# Antibody substitutions against a bacterial DUF3850 domain-containing protein

The target, a bacterial DUF3850 domain-containing protein: MARHELKILPQYFDAQLSGAKPFEVRCFDRDYQVGDEILLREIHPPYNVARPGAYTGRTILLIITYLLSGHDFEGIATGYVVLGTKFIAEAVSPNETKN

The starting antibody Fv: VH: EVQLQESGPSLVKPSQTLSLTCSVTGDSVTNREWSWIRKFPGNKLEYMGYILDFGHTFYHPSLKSRISITRDTSKNQYYLQLNSVTTEDTATYYCARGNLDYWGQGTSVTVSS VL: DIVLTQSPATLSVTPGDSVSLSCRASQSSTKKVHWYQQKSHESPRLLIKYTNKLESGIPSRFSGSGSGTDFTLSINSVETEDFGMYFCQQWKGPAATFGGGTKLEIK

This is the structural model for those sequences.
């Protein structure tokens, strides 16, 4: 069991949180496994004037329930993976909540 | 037509760094998955790792401390660097694309004093 | 983690025989197996992708099947150009794992 920290933009963070996007599409640059955790850390977009690319303090904890890669499914580009996810928890950094 | 061609030294001394080049024609190294594989004496194939579009890489855990895969998009080439070689790294090295649908011809590398 | 065991290690046949080459994965999964041919002094050539899909340009006498732990490459009526090494391959996450190979040789 491993935990993978991944960055996410606010609109996709909100889609994960609402349940509309129970998956992640990522570069297969690490050994994702079913049962691993994903800690999604929300970032400000790079075009944000005040804090480009900085963490907002919001996080979502997910667990990987399914894994489909281009290595095993011809319709997905090789080097990419679709991770089916189950929502576990949301958290806000104590630093961000004090403000 | 996609073609891959390996090049580099055929002899490397122990403890040195093995550096190989894969030259690609008919496709761009900025796209897809570009891999290195080696074949040991005795016909054992070992997957080493790849580089993806945008420069993301994956390295086999057994090699992670010694391997580097890079590319030069202007030359349409990608590279293998394997540090601290031993005689156990003697093999034929191949570059390959995607789900390994195109392979280079292979280049034989001997690690010897 | 994944070991692919190919059997037999060597298969001696006469041209015209039909043969099956075995690849067994150490762990059952929904993953696919890919098959490669390597003739002497050549690089590997993809024959079968995703367990049962024939690669473009490969003769139809080659076919693949299997699931779970047991996978098979079949050659219907072996031709003289078919002699050589055959490897199966499966992806374990982002890494490829290869079988030890089966040598197909003339009897």

The site consists of target loop residues Phe28 to Asp31, Gly70 to Glu74, Thr78 and Gly79, with Cys27 and Tyr80 in strands. HC and LC mark the antibody's heavy and light chains, each numbered sequentially. All structures and outcomes here are computed from models of the interface, not measured. Each variant is compared with the baseline, the best design so far.

## HC Asn99 to Val, LC Gly93 to Tyr

What follows from changing CDR-H3 and CDR-L3 together?

Prediction: The variant binds more weakly, and its pose is uncertain. In the baseline, HC Asn99 hydrogen-bonds to the target's Gly70 backbone, and the LC Gly93 backbone bonds to target His71. Without a reliable model, the new contacts are unknown.

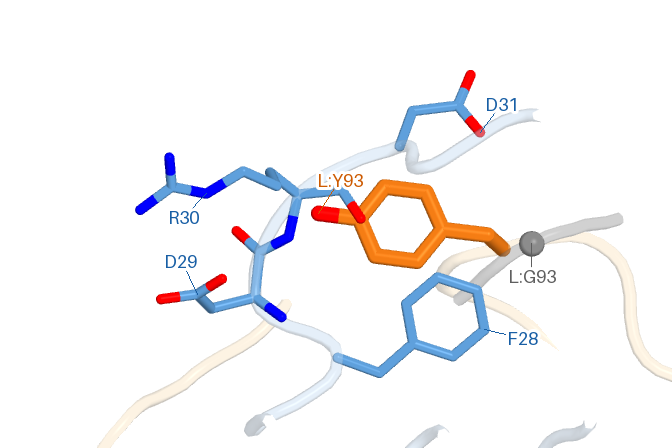
LC Gly93 to Tyr beside target Phe28 to Asp31, with the old side chain gray, the new one orange and the target blue. The close-ups each come from a single predicted structure, whose polar contacts are dashed; the description keeps to bonds found in a majority of the models.

## HC Asp53 to Pro

How does proline fare in CDR-H2?

Prediction: Binding is tighter. Asp53 hydrogen-bonds to target Tyr80, whereas proline only grazes it. Meanwhile, HC Tyr50 gains packing against target Phe28 and His71. Proline restricts the backbone and may hold the loop in a useful shape. This becomes the baseline.

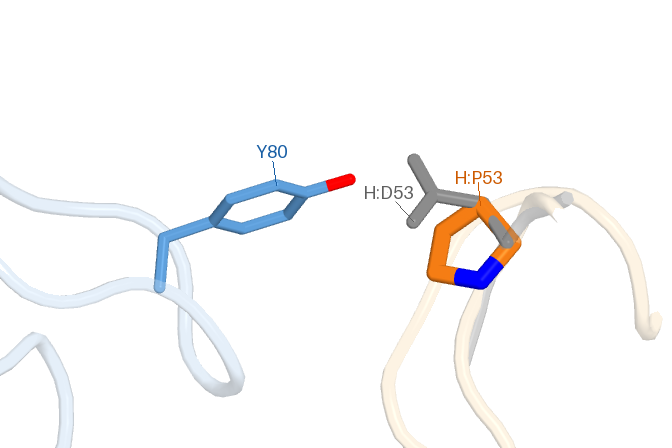
HC Asp53 to Pro beside target Tyr80.

## HC Leu52 to Tyr, LC Pro94 to Gln

What do an aromatic in CDR-H2 and an amide in CDR-L3 bring?

Prediction: The pair binds far more weakly. HC Tyr52 keeps target Cys27 but trades Gly79 for Asp29. LC Gln94 bonds to the target's Phe28 backbone and touches Arg30 instead of Asp31. HC Glu33 loses its hydrogen bond to target His71, a plausible cost that cannot be assigned to either substitution.

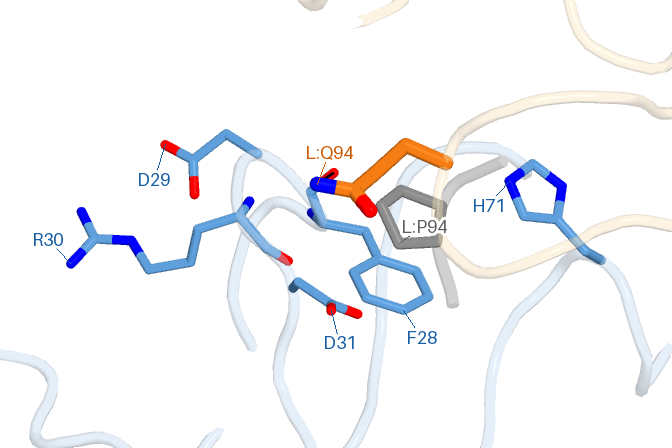
LC Pro94 to Gln beside target Phe28 to Asp31 and His71.

## LC Gly93 to Tyr

What does this tyrosine do alone?

Prediction: It weakens binding. Tyr93 lies against target Phe28, Arg30 and Asp31, bonding to the backbone of the latter two. However, glycine's backbone bond to target His71 disappears, and HC Tyr50 and His56 lose packing. The new contacts apparently do not repay those displaced.

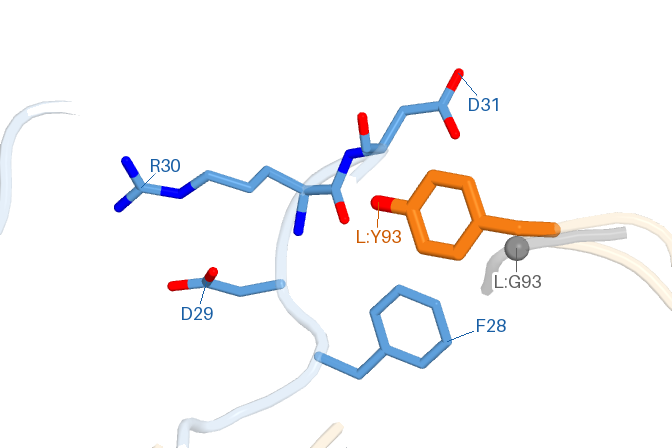
LC Gly93 to Tyr beside target Phe28 to Asp31.

## HC Phe58 to Met, LC Tyr50 to Trp

What happens when aromatics in CDR-H2 and CDR-L2 are replaced?

Prediction: The variant binds more weakly. HC Met58 adds target Arg30 to the existing Asp29 contact. LC Trp50 covers target His71 to Glu74 but lacks tyrosine's hydrogen bond to the Gly70 backbone, and LC Lys32 loses its backbone bond to target Asp72. Either substitution could contribute.

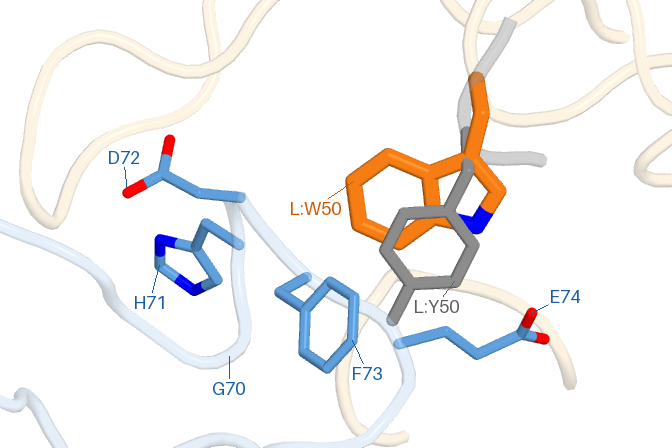
LC Tyr50 to Trp beside target Gly70 to Glu74.

## HC Thr57 to Tyr, LC Lys31 to Gly

How does enlarging a CDR-H2 residue combine with removing a CDR-L1 side chain?

Prediction: Together they bind more tightly. HC position 57 only brushes target Asp29, before and after, while LC Gly31 gives up lysine's salt bridge to target Asp72. The contacts do not explain the gain, though that bridge appears dispensable. Both substitutions join the baseline.

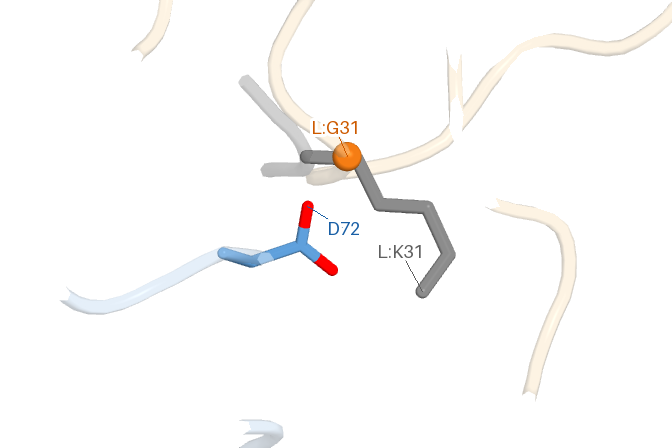
LC Lys31 to Gly beside target Asp72.

## LC Tyr50 to Thr, LC Pro94 to Phe

What if CDR-L2 gives up an aromatic and CDR-L3 acquires one?

Prediction: Binding is much weaker, with no dependable pose. In the baseline, LC Tyr50 rests on target Asp72 to Glu74, and LC Pro94 on target Phe28 and Asp31. Disturbing contacts with both target loops may leave too little to position the antibody.

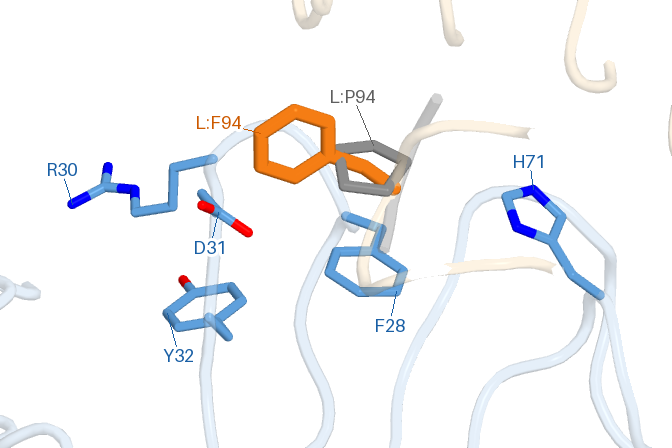
LC Pro94 to Phe beside target Phe28, Arg30, Asp31, Tyr32 and His71.

## HC Asn99 to Tyr, LC Gly31 to Ala

What comes of larger residues in CDR-H3 and CDR-L1?

Prediction: This pair binds more weakly. HC Asn99, which in this baseline bonds to the target's His71 backbone, touches both His71 and Thr78; tyrosine keeps only Thr78. LC Ala31, like glycine, hardly reaches target Asp72. The heavy-chain change is the likelier cause, though it is not isolated.

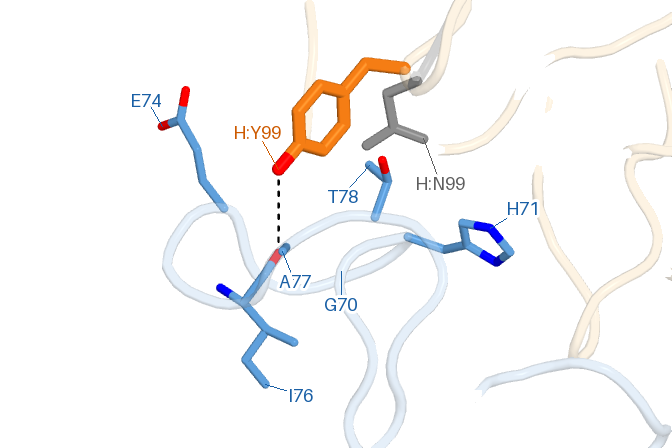
HC Asn99 to Tyr beside target Gly70, His71, Glu74 and Ile76 to Thr78.

## HC Phe54 to Asp, HC His56 to Asn

How do smaller polar residues suit CDR-H2?

Prediction: The variant binds more tightly. Phe54 has no stable target contact, whereas Asp54 meets target Cys27, despite the like charge of target Asp29 nearby. Asn56 preserves histidine's hydrogen bond to Asp29 and also packs against it. HC Leu52 gains target Cys27 and Phe28, and HC Glu33 gains target Gly79, suggesting a closer fit, although HC Asn99 loses its bond. Both substitutions are carried forward.

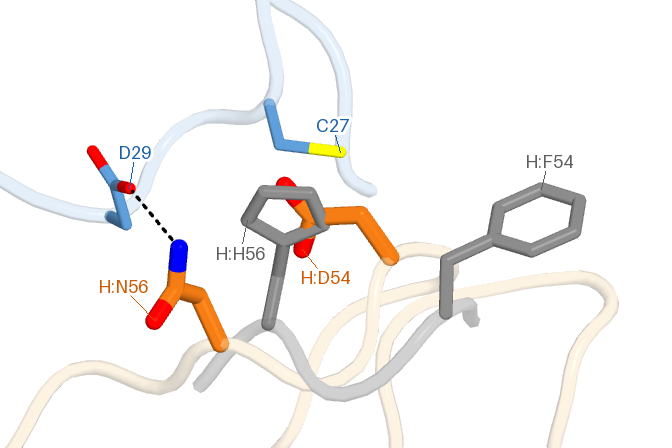
HC Phe54 to Asp and HC His56 to Asn beside target Cys27 and Asp29.

## HC Leu52 to Phe, LC Trp91 to Phe

What does phenylalanine do in both CDR-H2 and CDR-L3?

Prediction: Binding becomes far weaker. Each keeps its predecessor's partners: target Cys27 to Asp29 and Gly79 for HC Phe52, target His71 for LC Phe91. Yet HC Tyr50 loses its bond to the target's Phe28 backbone and its His71 packing, even as LC Lys92 gains a salt bridge to target Asp31. The altered shapes may unsettle their neighbors.

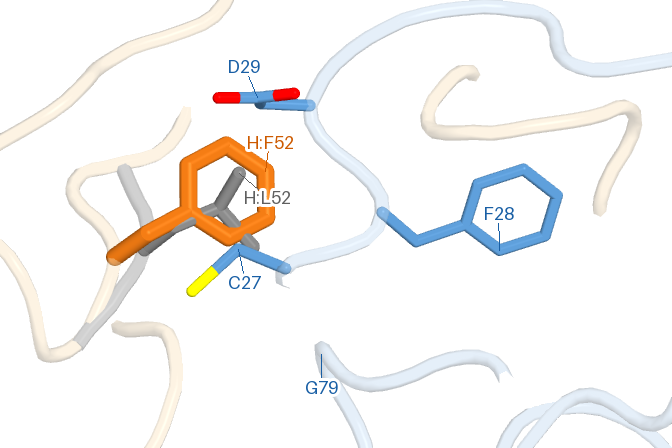
HC Leu52 to Phe beside target Cys27 to Asp29 and Gly79.

## LC Tyr50 to Asp

How does an acid fare at this CDR-L2 position?

Prediction: It binds much more weakly. Tyrosine bonds to the target's Gly70 backbone and spans His71 to Glu74. Aspartate makes no lasting contact, and the pose shifts, bringing new heavy-chain bonds to target Thr78 and Tyr80. Losing the ring probably hurts, as may repulsion from target Asp72 and Glu74.

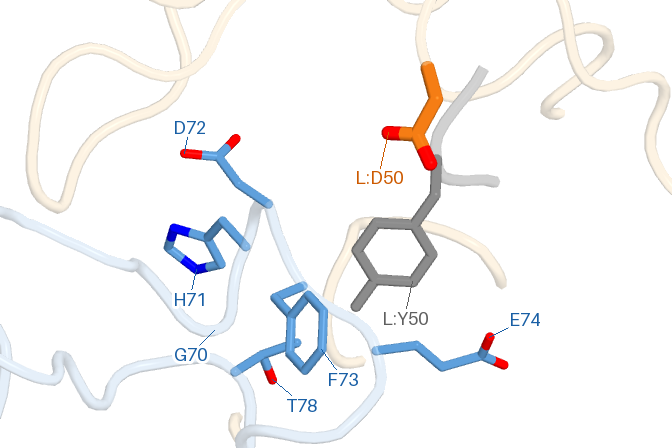
LC Tyr50 to Asp beside target Gly70 to Glu74 and Thr78.

## HC Phe58 to Met

What does this methionine do by itself?

Prediction: The variant binds more weakly. Met58 again keeps target Asp29 and reaches Arg30, but LC Pro94 loses its own contact with that arginine. A flexible chain may serve less well than a rigid ring, though the contacts do not settle this.

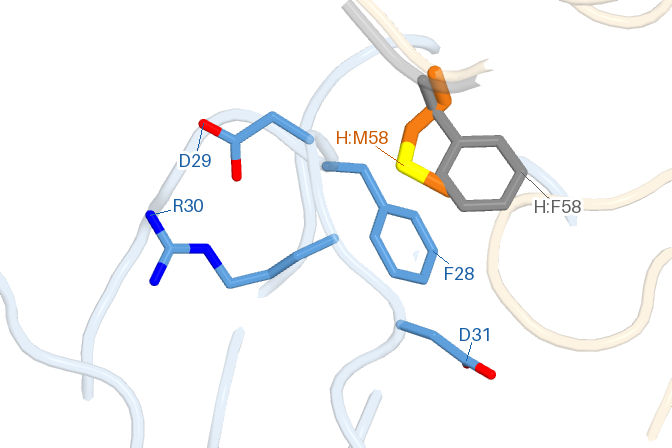
HC Phe58 to Met beside target Phe28 to Asp31.

## HC Asp54 to Gly, HC Asn56 to Phe

What if these CDR-H2 positions lose their polar groups?

Prediction: Weaker binding results. Gly54 lets go of target Cys27. Phe56 touches target Cys27 and Asp29 but cannot replace asparagine's hydrogen bond. HC Leu52 and Glu33 also lose packing, so relieving the like-charge pairing seems insufficient compensation.

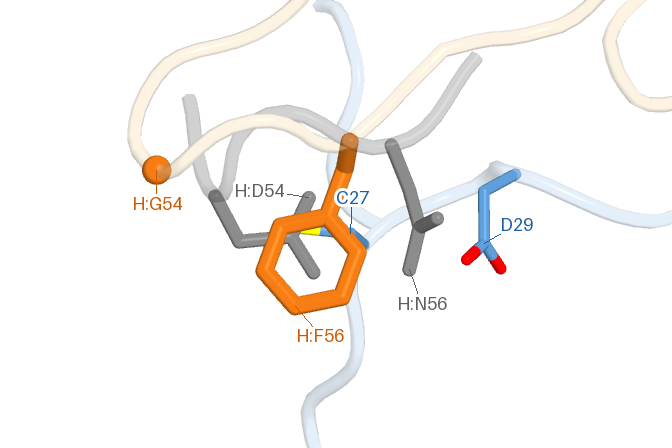
HC Asp54 to Gly and HC Asn56 to Phe beside target Cys27 and Asp29.

## LC Trp91 to Arg

How does a long, charged side chain compare with tryptophan in CDR-L3?

Prediction: Arginine binds far more weakly. It still touches target His71, but HC Tyr50 no longer does, and HC Glu33 and Leu52 lose target Gly79 and Phe28, respectively. HC Tyr50 also leaves His71 in the LC Phe91 variant, so tryptophan's broad ring may support the surrounding packing.

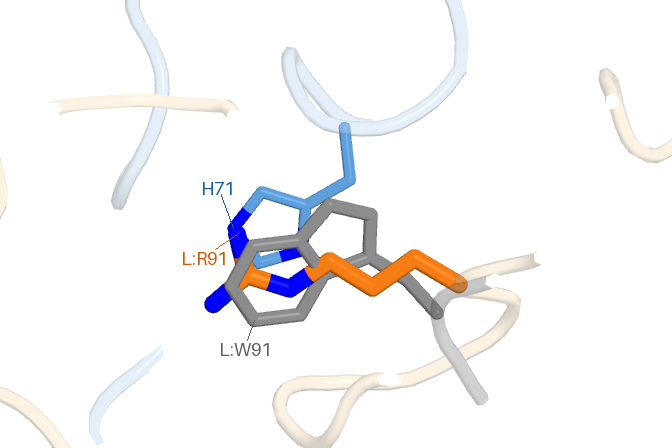
LC Trp91 to Arg beside target His71.

## HC Asp54 to Ile

What does a branched hydrophobic residue do here?

Prediction: The variant binds more weakly. Isoleucine keeps target Cys27 and removes the like charge near target Asp29. However, HC Leu52 loses target Phe28 and Asp29, and HC Glu33 loses target Gly79, just as in the Gly54 variant. Aspartate may favor a loop shape that seats these neighbors.

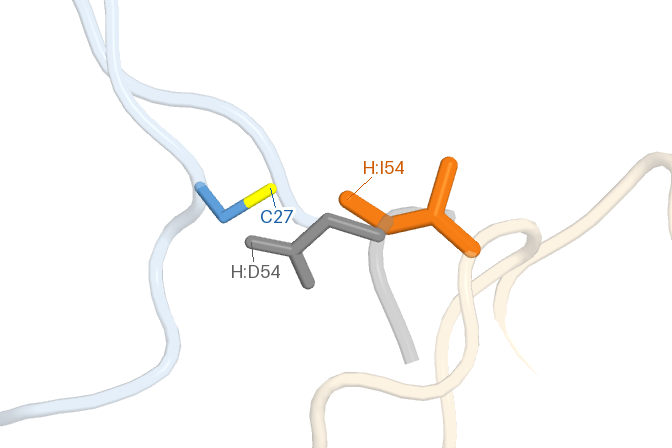
HC Asp54 to Ile beside target Cys27.

## HC Pro53 to Asn, HC Asn99 to His

What do an amide in CDR-H2 and an imidazole in CDR-H3 contribute?

Prediction: Binding is far weaker. HC Asn53 hydrogen-bonds to target Tyr80 but lacks the Cys27 contact that proline makes in this baseline, and HC Asp54 leaves Cys27 too. HC His99 meets target His71 and Thr78, where asparagine now only skims Thr78. Losing proline's constraint would fit the earlier Asp53 comparison, but histidine may share the cost.

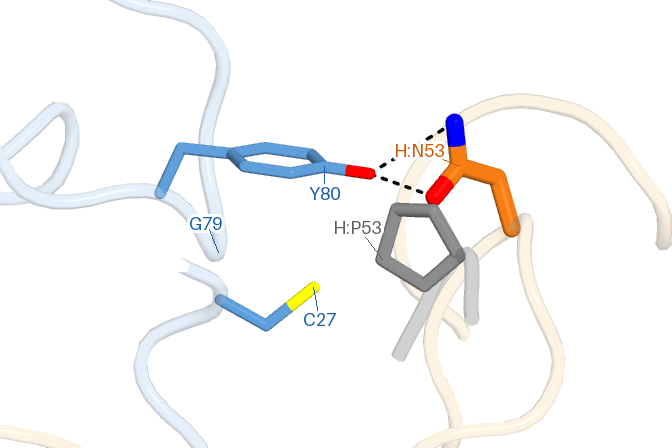
HC Pro53 to Asn beside target Cys27, Gly79 and Tyr80.

## The resulting design

The best design carries HC Asp53 to Pro, Phe54 to Asp, His56 to Asn and Thr57 to Tyr, plus LC Lys31 to Gly. It is predicted to bind far more tightly than the starting antibody, with a confidently modelled interface.

Its sequence: VH: EVQLQESGPSLVKPSQTLSLTCSVTGDSVTNREWSWIRKFPGNKLEYMGYILPDGNYFYHPSLKSRISITRDTSKNQYYLQLNSVTTEDTATYYCARGNLDYWGQGTSVTVSS VL: DIVLTQSPATLSVTPGDSVSLSCRASQSSTGKVHWYQQKSHESPRLLIKYTNKLESGIPSRFSGSGSGTDFTLSINSVETEDFGMYFCQQWKGPAATFGGGTKLEIK

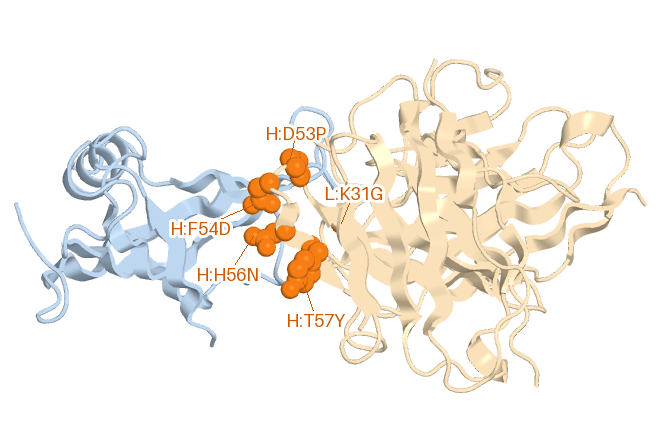
The whole final complex, with the target pale blue, the antibody pale orange and side chains that differ from the start as orange spheres.

## What this target wants

The predictions favor surrounding target His71 with hydrogen bonds from HC Glu33, LC His34 and the LC Gly93 backbone, and with the rings of HC Tyr50 and LC Trp91. They favor tyrosine at LC 50, which both covers the target's His71 to Glu74 and bonds to its Gly70 backbone. LC Lys49 and Lys53 pair with target Glu74, though neither is varied.

Along target Cys27 to Asp31, they favor compact residues: HC Leu52, rigid HC Pro53, polar HC Asp54 and Asn56, and LC Pro94, with the HC Phe58 ring alongside. Support for HC Leu52, Asn56 and Asn99, and for LC Pro94, comes only from paired substitutions.

They disfavor acid at LC 50, arginine at LC 91, bulk at LC 93, isoleucine at HC 54 and methionine at HC 58. Above all, they discourage adding a hydrogen bond or contact at the expense of the neighboring residues' fit.